# Side-chain replacements in a minibinder against a Phenylobacterium aquaticum PIN domain protein

Target sequence: MILGLDTRVVMALLSGAEPHYRRRLDEARALGAQACLSSIVLNELALAALKGPRVDQDLMRIDALVGEIEVEAWTAEDALAAARLRMELERDGQGIGAFDTLVAGQALSRGWTLVTTDAWAFLRVKGLALLDWSDPAGARDYSEAALARRMKAALVSGDR

Starting binder sequence: SMNKHEQLIAFQKDLEEFEKAQREEGLSLKKNYRIAKRFAQKFPLLKSVQEAAEEAMLELVKKMGYDSVEEYEADNDDDDD

Co-folded model of the target and the binder:
Amino acid sequence: MILGLDTRVVMALLSGAEPHYRRRLDEARALGAQACLSSIVLNELALAALKGPRVDQDLMRIDALVGEIEVEAWTAEDALAAARLRMELERDGQGIGAFDTLVAGQALSRGWTLVTTDAWAFLRVKGLALLDWSDPAGARDYSEAALARRMKAALVSGDR
Amino acid sequence: SMNKHEQLIAFQKDLEEFEKAQREEGLSLKKNYRIAKRFAQKFPLLKSVQEAAEEAMLELVKKMGYDSVEEYEADNDDDDD
């Protein structure tokens, strides 16, 4: 299983302020998953560093990160997949933002599970496997089976 | 008719709305039973959802003092829809 990390997940790893992101990454790797990030995500990280108050420090942190986590090149196949996705979403009035569309399109093209801090934003992308690492208590799985278990737990938790 | 993917999106939306209502209002066992029944019926292509909702219906009627869904519905003159 290959995990494509979105920009907000990678920023959380770089900041270290929320240690559960590193824990989720370590747990996934222990189970045999590979983590990567798109060159599009790297572009966003670098831009944020260049606009921020600590350019040299932030660029050094990004350099260390790309020594640890594979950066996947943007290819012609990725570009075509992202274009088809964007056209489909815009026809349905369900746009998700330009960079999110590129990253989701690459995840579809490559068969990655996209790891995000906001799976709700990506739920309209048909066929996209999603993990949401934002909850410190546990990763949220948006598969039918996981949502069904979550529904049942909420329904039967009452005692009135 | 909605395909399976469209049903999954609609189910996720309804689930979030229910979870919000449960947090904010604290819904009754009878209300949760009606919601479970709606989940069991609204998404026919989501077999895991249908099965889990039917299991929830049974657990809820047992919490309300009934031995079965049939017994509960006979006694409660089902005027929900």
């Amino acid at each position: 299983m290959i995990l494509g990390l979105d920009t907000r997940v990678v920023m959380a790893l770089l900041s270290g302020a929320e240690p559960h992101y590193r824990r989720r990454l370590d747990e996934a790797r222990a189970l045999g998953a590979q983590a990567c990030l798109s060159s599009i995500v790297l572009n966003e990280l670098a831009l944020a560093a260049l606009k921020g108050p600590r350019v040299d420090q932030d660029l050094m942190r990004i350099d260390a990160l790309v020594g640890e986590i594979e950066v996947e090149a943007w290819t012609a196949e990725d570009a075509l997949a992202a274009a088809r996705l964007r056209m489909e979403l815009e026809r349905d009035g369900q746009g998700i933002g330009a960079f999110d569309t590129l990253v989701a399109g690459q995840a579809l093209s490559r068969g990655w599970t996209l790891v995000t801090t906001d799976a709700w934003a990506f739920l309209r992308v048909k066929g996209l496997a999603l993990l949401d690492w934002s909850d410190p208590a546990g990763a949220r799985d948006y598969s039918e089976a996981a949502l069904a278990r979550r529904m049942k737990a909420a329904l039967v938790s009452g005692d009135r | 008719s909605m395909n399976k993917h469209e049903q999954l999106i609609a189910f996720q939306k309804d689930l979030e709305e229910f979870e919000k209502a449960q947090r904010e209002e604290g819904l009754s066992l009878k209300k949760n039973y009606r919601i479970a029944k709606r989940f069991a019926q609204k998404f026919p292509l989501l077999k895991s959802v249908q099965e889990a909702a039917e299991e929830a219906m049974l657990e809820l009627v047992k919490k309300m003092g009934y031995d079965s869904v049939e017994e509960y519905e006979a006694d409660n003159d089902d005027d929900d829809d």

The target is a PIN domain-containing protein from Phenylobacterium aquaticum. The site comprises its helix from Glu144 to Val156, the flanking loops, and a neighbouring patch around Trp120 and Leu123. The 81-residue binder meets this surface with three helices, and every residue numbered above 81 belongs to the target.

No binding measurements enter this account, and all structures and effects are computed. Each variant is made from and compared with the template, the best design up to that point.

## L8F

L8F seems to leave predicted affinity intact. Leu8, in binder helix 1, rests against target Glu144, and the phenyl ring extends that contact to Ser143 and Leu147. The site accommodates an aromatic group, but the added surface brings no clear benefit by itself. The starting design remains the template.

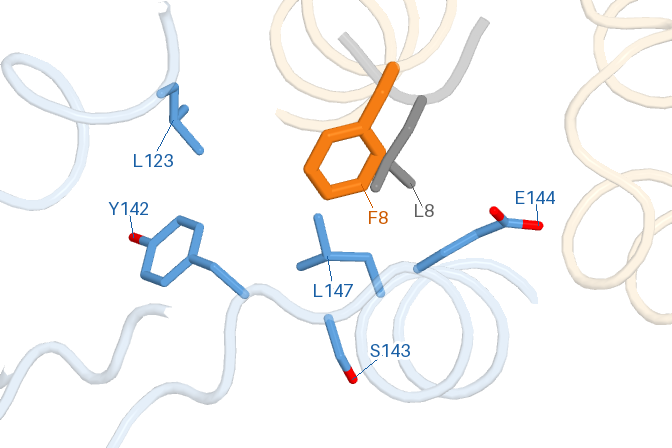
L8F beside target Leu123, Ser143, Glu144 and Leu147, with the old side chain gray, the new one orange and target residues blue. The close-ups each come from a single predicted structure, whose polar contacts are dashed; the description keeps to bonds found in a majority of the models.

## E25V+K31S+I35T+A52E

E25V+K31S+I35T+A52E leaves the design a much weaker binder in the prediction, with no reliable placement on the target. In the template, Glu25 and Lys31 contribute little direct contact, whereas Ile35 in helix 2 covers target Leu155 and Ala52 in helix 3 faces Ala148. Putting a hydroxyl and a carboxylate against these nonpolar residues may be costly, although the four effects cannot be separated.

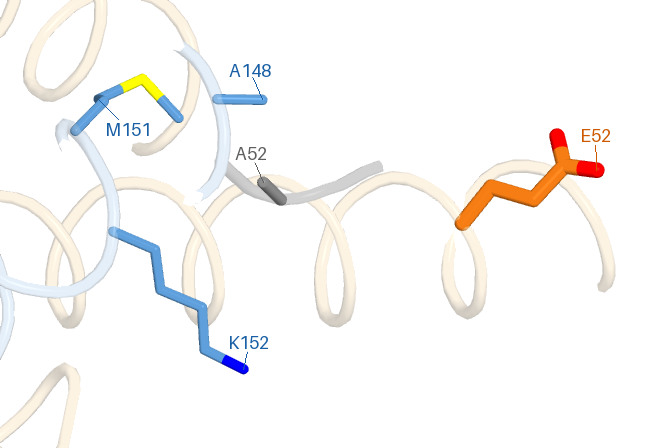
A52E near target Ala148, Met151 and Lys152, with the variant laid onto the earlier design's pose.

## L29F+L46Y

Predicted binding after L29F+L46Y is worse than that of the template. Both rings keep the partners of the leucines they replace: target Gly158 to Arg160 for position 29, and Glu144 for loop position 46. However, Glu144 loses its salt bridge with binder Lys4 and its hydrogen bonds to the backbone of Lys47 and Ser48. New contacts, including a different Ser48 hydrogen bond, apparently fail to compensate.

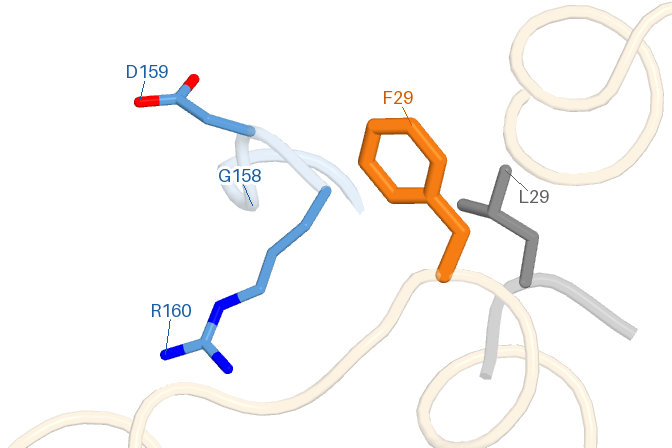
L29F beside target Gly158, Asp159 and Arg160.

## Q41E

In the Q41E variant, modelled recognition of the target is intact. Neither glutamine nor glutamate at this helix 2 position makes a lasting contact with the target, which probably explains why the added charge is tolerated. The template is unchanged.

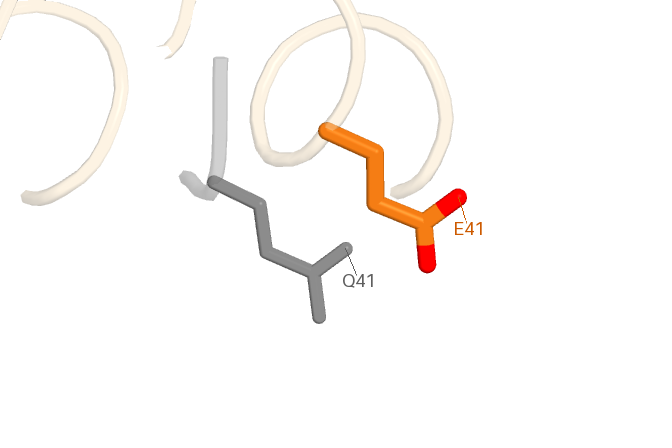
Q41E, with no target residue close enough to be drawn.

## F11M+K47R+V49H+K63W

The F11M+K47R+V49H+K63W variant is predicted to underperform the template. Met11 retains the contact of Phe11 with target Leu147 but loses Met151, while His49 brings a polar ring against Met151 and Ala148. Arg47 preserves the backbone hydrogen bond to Glu144. Trp63 only grazes Val156, giving up the hydrogen bonds from Lys63 to the backbone of Val156 and Gly158. Poorer nonpolar cover and lost hydrogen bonds could both contribute.

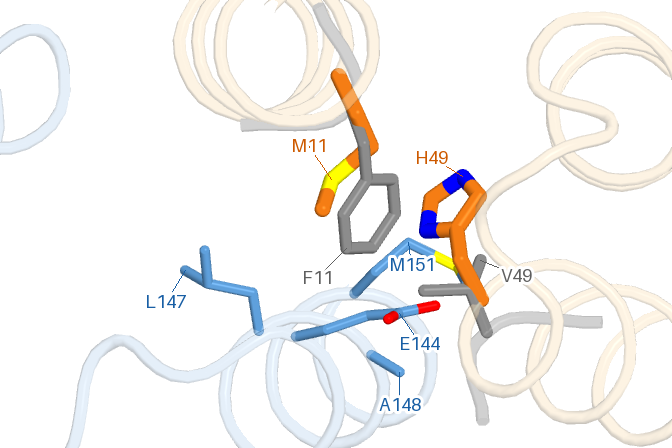
V49H and F11M with target Glu144, Leu147, Ala148 and Met151.

## L8F+I9V+Q12A+A52L

L8F+I9V+Q12A+A52L, when placed in the template, shifts predicted binding favorably, and this variant becomes the new template. Phe8 now spans target Leu123, Ser143, Glu144 and Leu147, and Val9 settles against Leu123, which Ile9 only brushed. Ala12 contacts Trp120, whereas Gln12 lay against Leu123 and Leu147. In helix 3, Leu52 reaches beyond Ala148 to Arg149 and Lys152.

Removing the glutamine may make room for the ring at position 8, and leucine suits the aliphatic stems of arginine and lysine. Since L8F alone is neutral, the gain appears to need at least one of the other replacements.

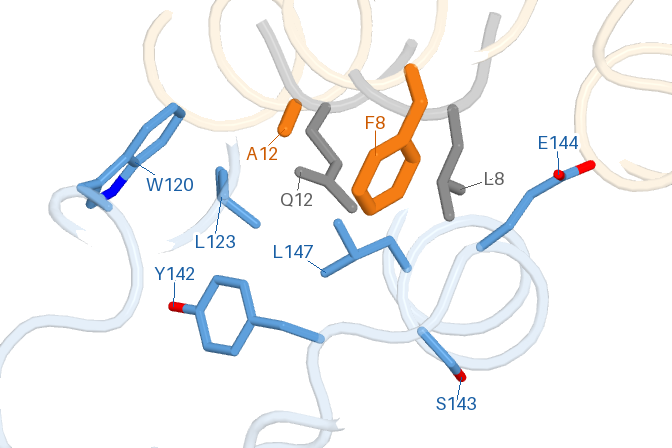
L8F and Q12A with target Trp120, Leu123, Glu144 and Leu147.

## F11P+L15F

F11P+L15F seems to diminish predicted affinity sharply, and the model yields no dependable complex. Binder Phe11 and Leu15 both cover target Leu147 and Met151 in the template. Proline lacks a backbone amide hydrogen and probably distorts helix 1, while a ring at position 15 may crowd the interface.

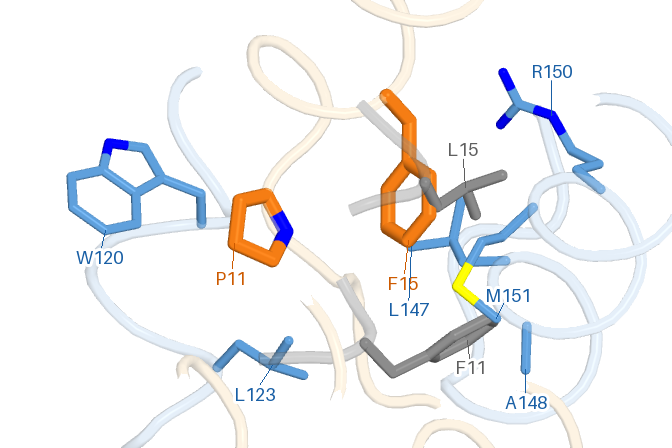
L15F and F11P near target Leu147, Ala148, Arg150 and Met151.

## V9A

V9A leaves the design a weaker binder by prediction. Val9 leans on target Leu123, whereas alanine contacts Arg124 instead, and binder His5 loses its hydrogen bond to the Leu123 backbone. This single replacement suggests that a methyl group is too small to hold the start of helix 1 against the loop.

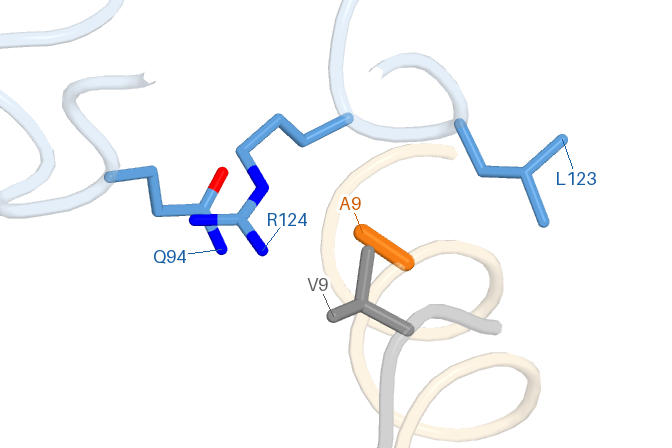
V9A with target Gln94, Leu123 and Arg124.

## L29P

Computed binding after L29P is better than that of the template, and the replacement is carried forward. Leu29 touches target Arg160, but proline has no persistent partner. Elsewhere, binder Phe11 gains contact with Ala148, Asn32 with Leu155 and Val49 with Met151, while Glu19 loses packing against Arg150 and Lys63 its hydrogen bond to Gly158. The benefit is probably indirect: proline is often well suited to the first turn of a helix and may steady helix 2.

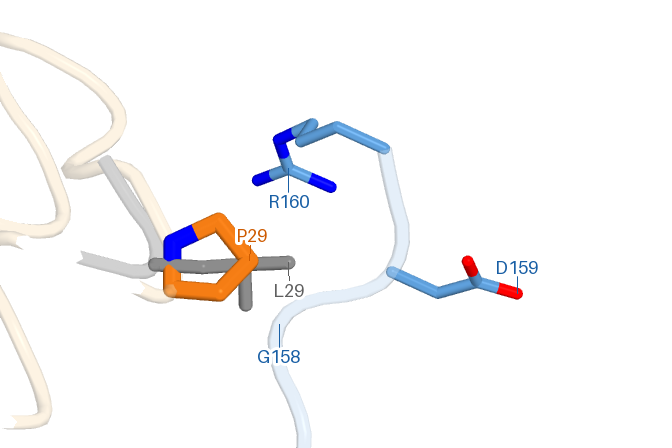
L29P near target Gly158, Asp159 and Arg160.

## F8V+V9F

In the F8V+V9F variant, predicted recognition of the target is far poorer. Val8 only skims target Tyr142, Glu144 and Leu147, abandoning the broad contact of Phe8. Phe9 keeps Leu123 but trades Arg124 for Trp120. The composition is unchanged, so the placement of the ring appears to matter more than overall hydrophobicity.

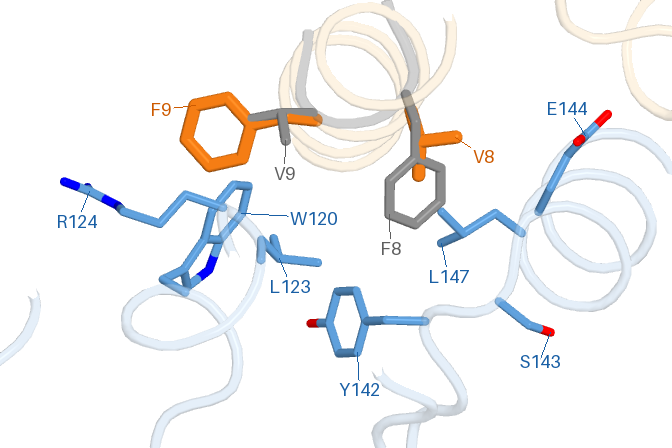
F8V and V9F with target Trp120, Leu123, Arg124, Glu144 and Leu147.

## F8Y+L15M+F18I+A36V

The F8Y+L15M+F18I+A36V variant underperforms the template in the prediction. Tyr8 keeps most partners of Phe8 and hydrogen-bonds to the backbone of target Tyr142. Met15 holds Met151 but loses Leu147, Ile18 holds Leu155 but loses Ala154, and Val36 stays against Leu155. Reduced cover of the target helix may outweigh the new hydrogen bond.

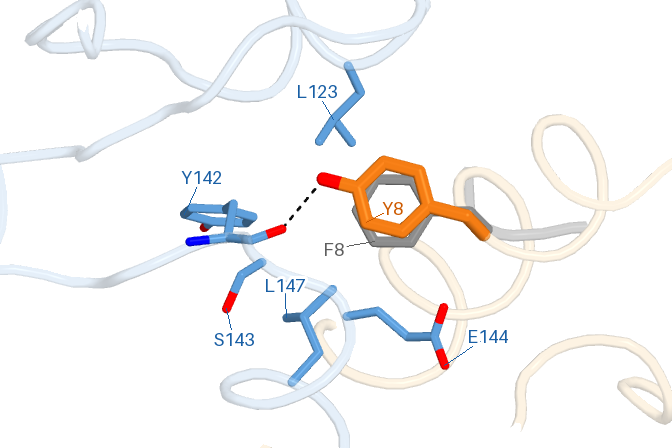
F8Y with target Leu123, Tyr142, Glu144 and Leu147.

## V9A in the Pro29 template

V9A, when placed in the current template, shifts predicted binding very unfavorably. Alanine gives up the contacts of Val9 with target Leu123 and Arg124 and only grazes Gln94. In the altered pose, binder Glu6 approaches the like-charged Asp92, and Lys13 leaves Trp120. Alanine thus loses ground in both backgrounds, supporting a need for more bulk here.

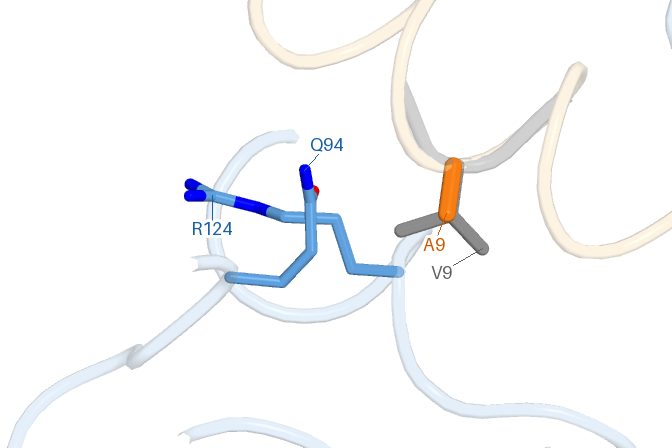
V9A near target Gln94 and Arg124, with the old binder laid onto the new pose.

## A12R+F39Y

A12R+F39Y seems to diminish modelled affinity greatly. Ala12 touches only target Trp120, whereas arginine also reaches Leu123, Tyr142 and Leu147, and binder Glu16 loses contact with Trp120. Tyr39 stays against Met151, as Phe39 does. The wider contact may come at the price of confining a charge among nonpolar groups, although the added hydroxyl could also be responsible.

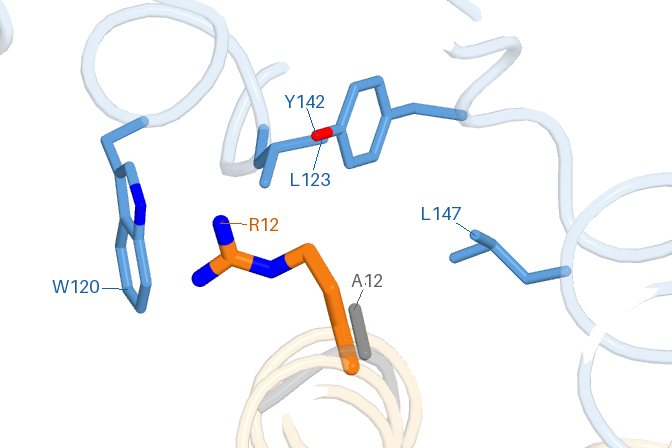
A12R among target Trp120, Leu123, Tyr142 and Leu147.

## F8Y+L15M+E19K+F39L

F8Y+L15M+E19K+F39L leaves the design a far weaker predicted binder. Tyr8 again bonds to the Tyr142 backbone, Met15 again loses Leu147, and Leu39 remains against Met151. Glu19 in helix 1 forms salt bridges with target Arg140 and Arg150, and lysine puts a positive charge beside both. This repulsion is a plausible cause, but it is not tested alone.

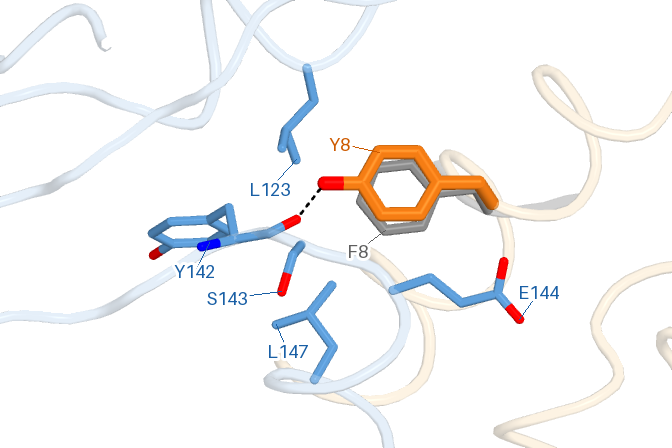
F8Y beside target Leu123, Tyr142, Ser143, Glu144 and Leu147.

## V9I+F11N+E19F+E55Y

Predicted binding after V9I+F11N+E19F+E55Y is much worse than that of the template, and no trustworthy pose emerges. Ile9 is a conservative change beside target Leu123. The other replacements remove the Phe11 ring from Leu147, Ala148 and Met151, and eliminate the carboxylates of Glu19 and Glu55, which pair with the two arginines and Lys152, respectively. These combined losses could account for the result.

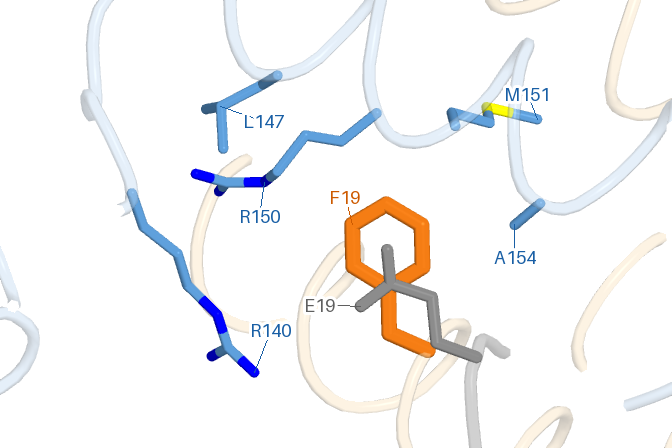
E19F near target Arg140, Leu147, Arg150 and Ala154.

## H5N+F8L+F18Y+N32H

In the H5N+F8L+F18Y+N32H variant, computed recognition of the target is much poorer. Asn5 still touches target Lys126 but lacks the hydrogen bonds of His5 to the backbone of Leu123 and Arg124. Leu8 retains only Glu144, and His32 loses the hydrogen bond of Asn32 to the Leu155 backbone. Tyr18 keeps the contacts of Phe18 and adds a bond to the Ala154 backbone, apparently too little to offset losses at both ends of the site.

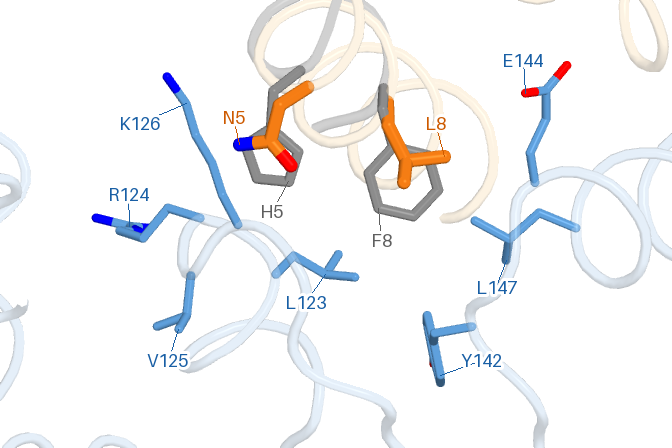
F8L and H5N with target Leu123, Arg124, Lys126, Glu144 and Leu147.

## L15M+K47R

The L15M+K47R variant is expected to bind far less well than the template. Met15 keeps target Met151 but exchanges Leu147 for Arg150, and binder Phe11 loses Ala148. Arg47 makes a backbone hydrogen bond to Glu144, which Lys47 scarcely reaches. Every Met15 variant loses the Leu147 contact, suggesting that branched leucine fits better, but these modest changes do not fully explain so large a decline.

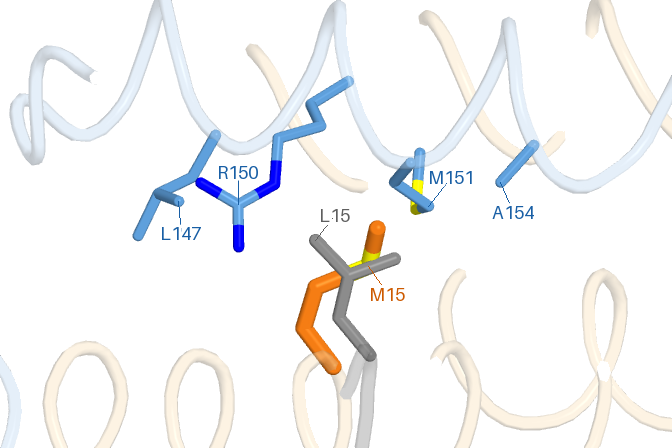
L15M with target Leu147, Arg150, Met151 and Ala154.

## V9I+E25N

V9I+E25N, when placed in the template, shifts predicted binding favorably and is retained. Ile9, the starting residue restored, contacts target Leu123 and Arg124 just as Val9 does. Neither Glu25 nor Asn25 engages the target consistently. The extra carbon may fill the space more snugly, or position 25 may act indirectly, but the contacts do not distinguish these possibilities.

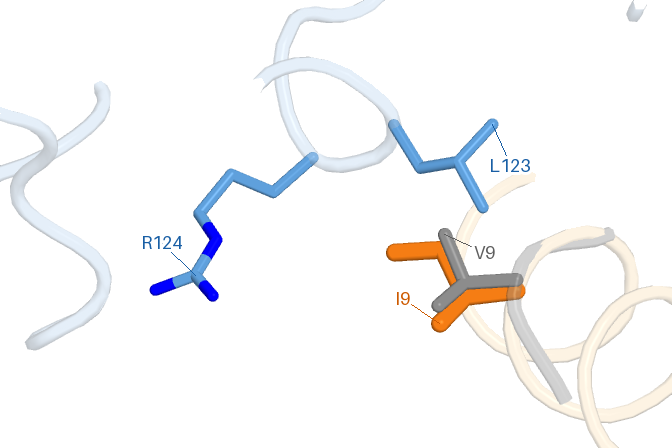
V9I against target Leu123 and Arg124.

## Final design

The V9I+E25N variant is the best design overall. It carries L8F+Q12A+E25N+L29P+A52L relative to the start and is predicted to bind far better, with a confidently modelled interface.

Final binder sequence: SMNKHEQFIAFAKDLEEFEKAQRENGLSPKKNYRIAKRFAQKFPLLKSVQELAEEAMLELVKKMGYDSVEEYEADNDDDDD

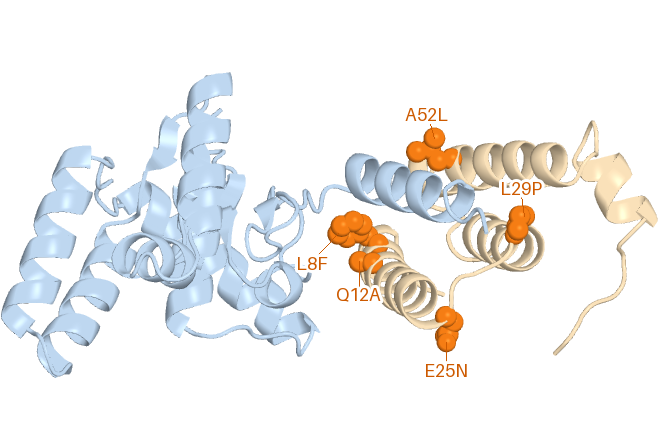
The final complex, with the target pale blue, the binder pale orange and side chains that differ from the start shown as orange spheres.

## What the predictions favor

The predictions favor continuous nonpolar cover of the target helix. Binder Phe11 and Leu15 cover Leu147 and Met151, with Phe39 and Val49 also enclosing Met151. Phe18, Ile35 and Ala36 surround Leu155, and Leu52 spans Ala148, Arg149 and Lys152. At the neighbouring patch, the preferred arrangement is phenylalanine at position 8, a branched aliphatic residue at 9 against Leu123, and a small residue at 12 against Trp120.

Around this core, the favored designs keep complementary charges: binder Glu19 with target Arg140 and Arg150, Glu55 and Glu59 with Lys152, and Lys4 with Glu144. His5, Gln22, Asn32 and Lys63 hydrogen-bond to the target backbone. Proline is favored at position 29, even without a steady target contact.

The best-supported change to avoid is alanine at position 9. Variants with several replacements also argue, less directly, against proline within helix 1, polar or charged groups facing the nonpolar core, smaller residues at 8, methionine at 15 and loss of the carboxylate at 19. Additional contacts alone do not ensure better predicted binding.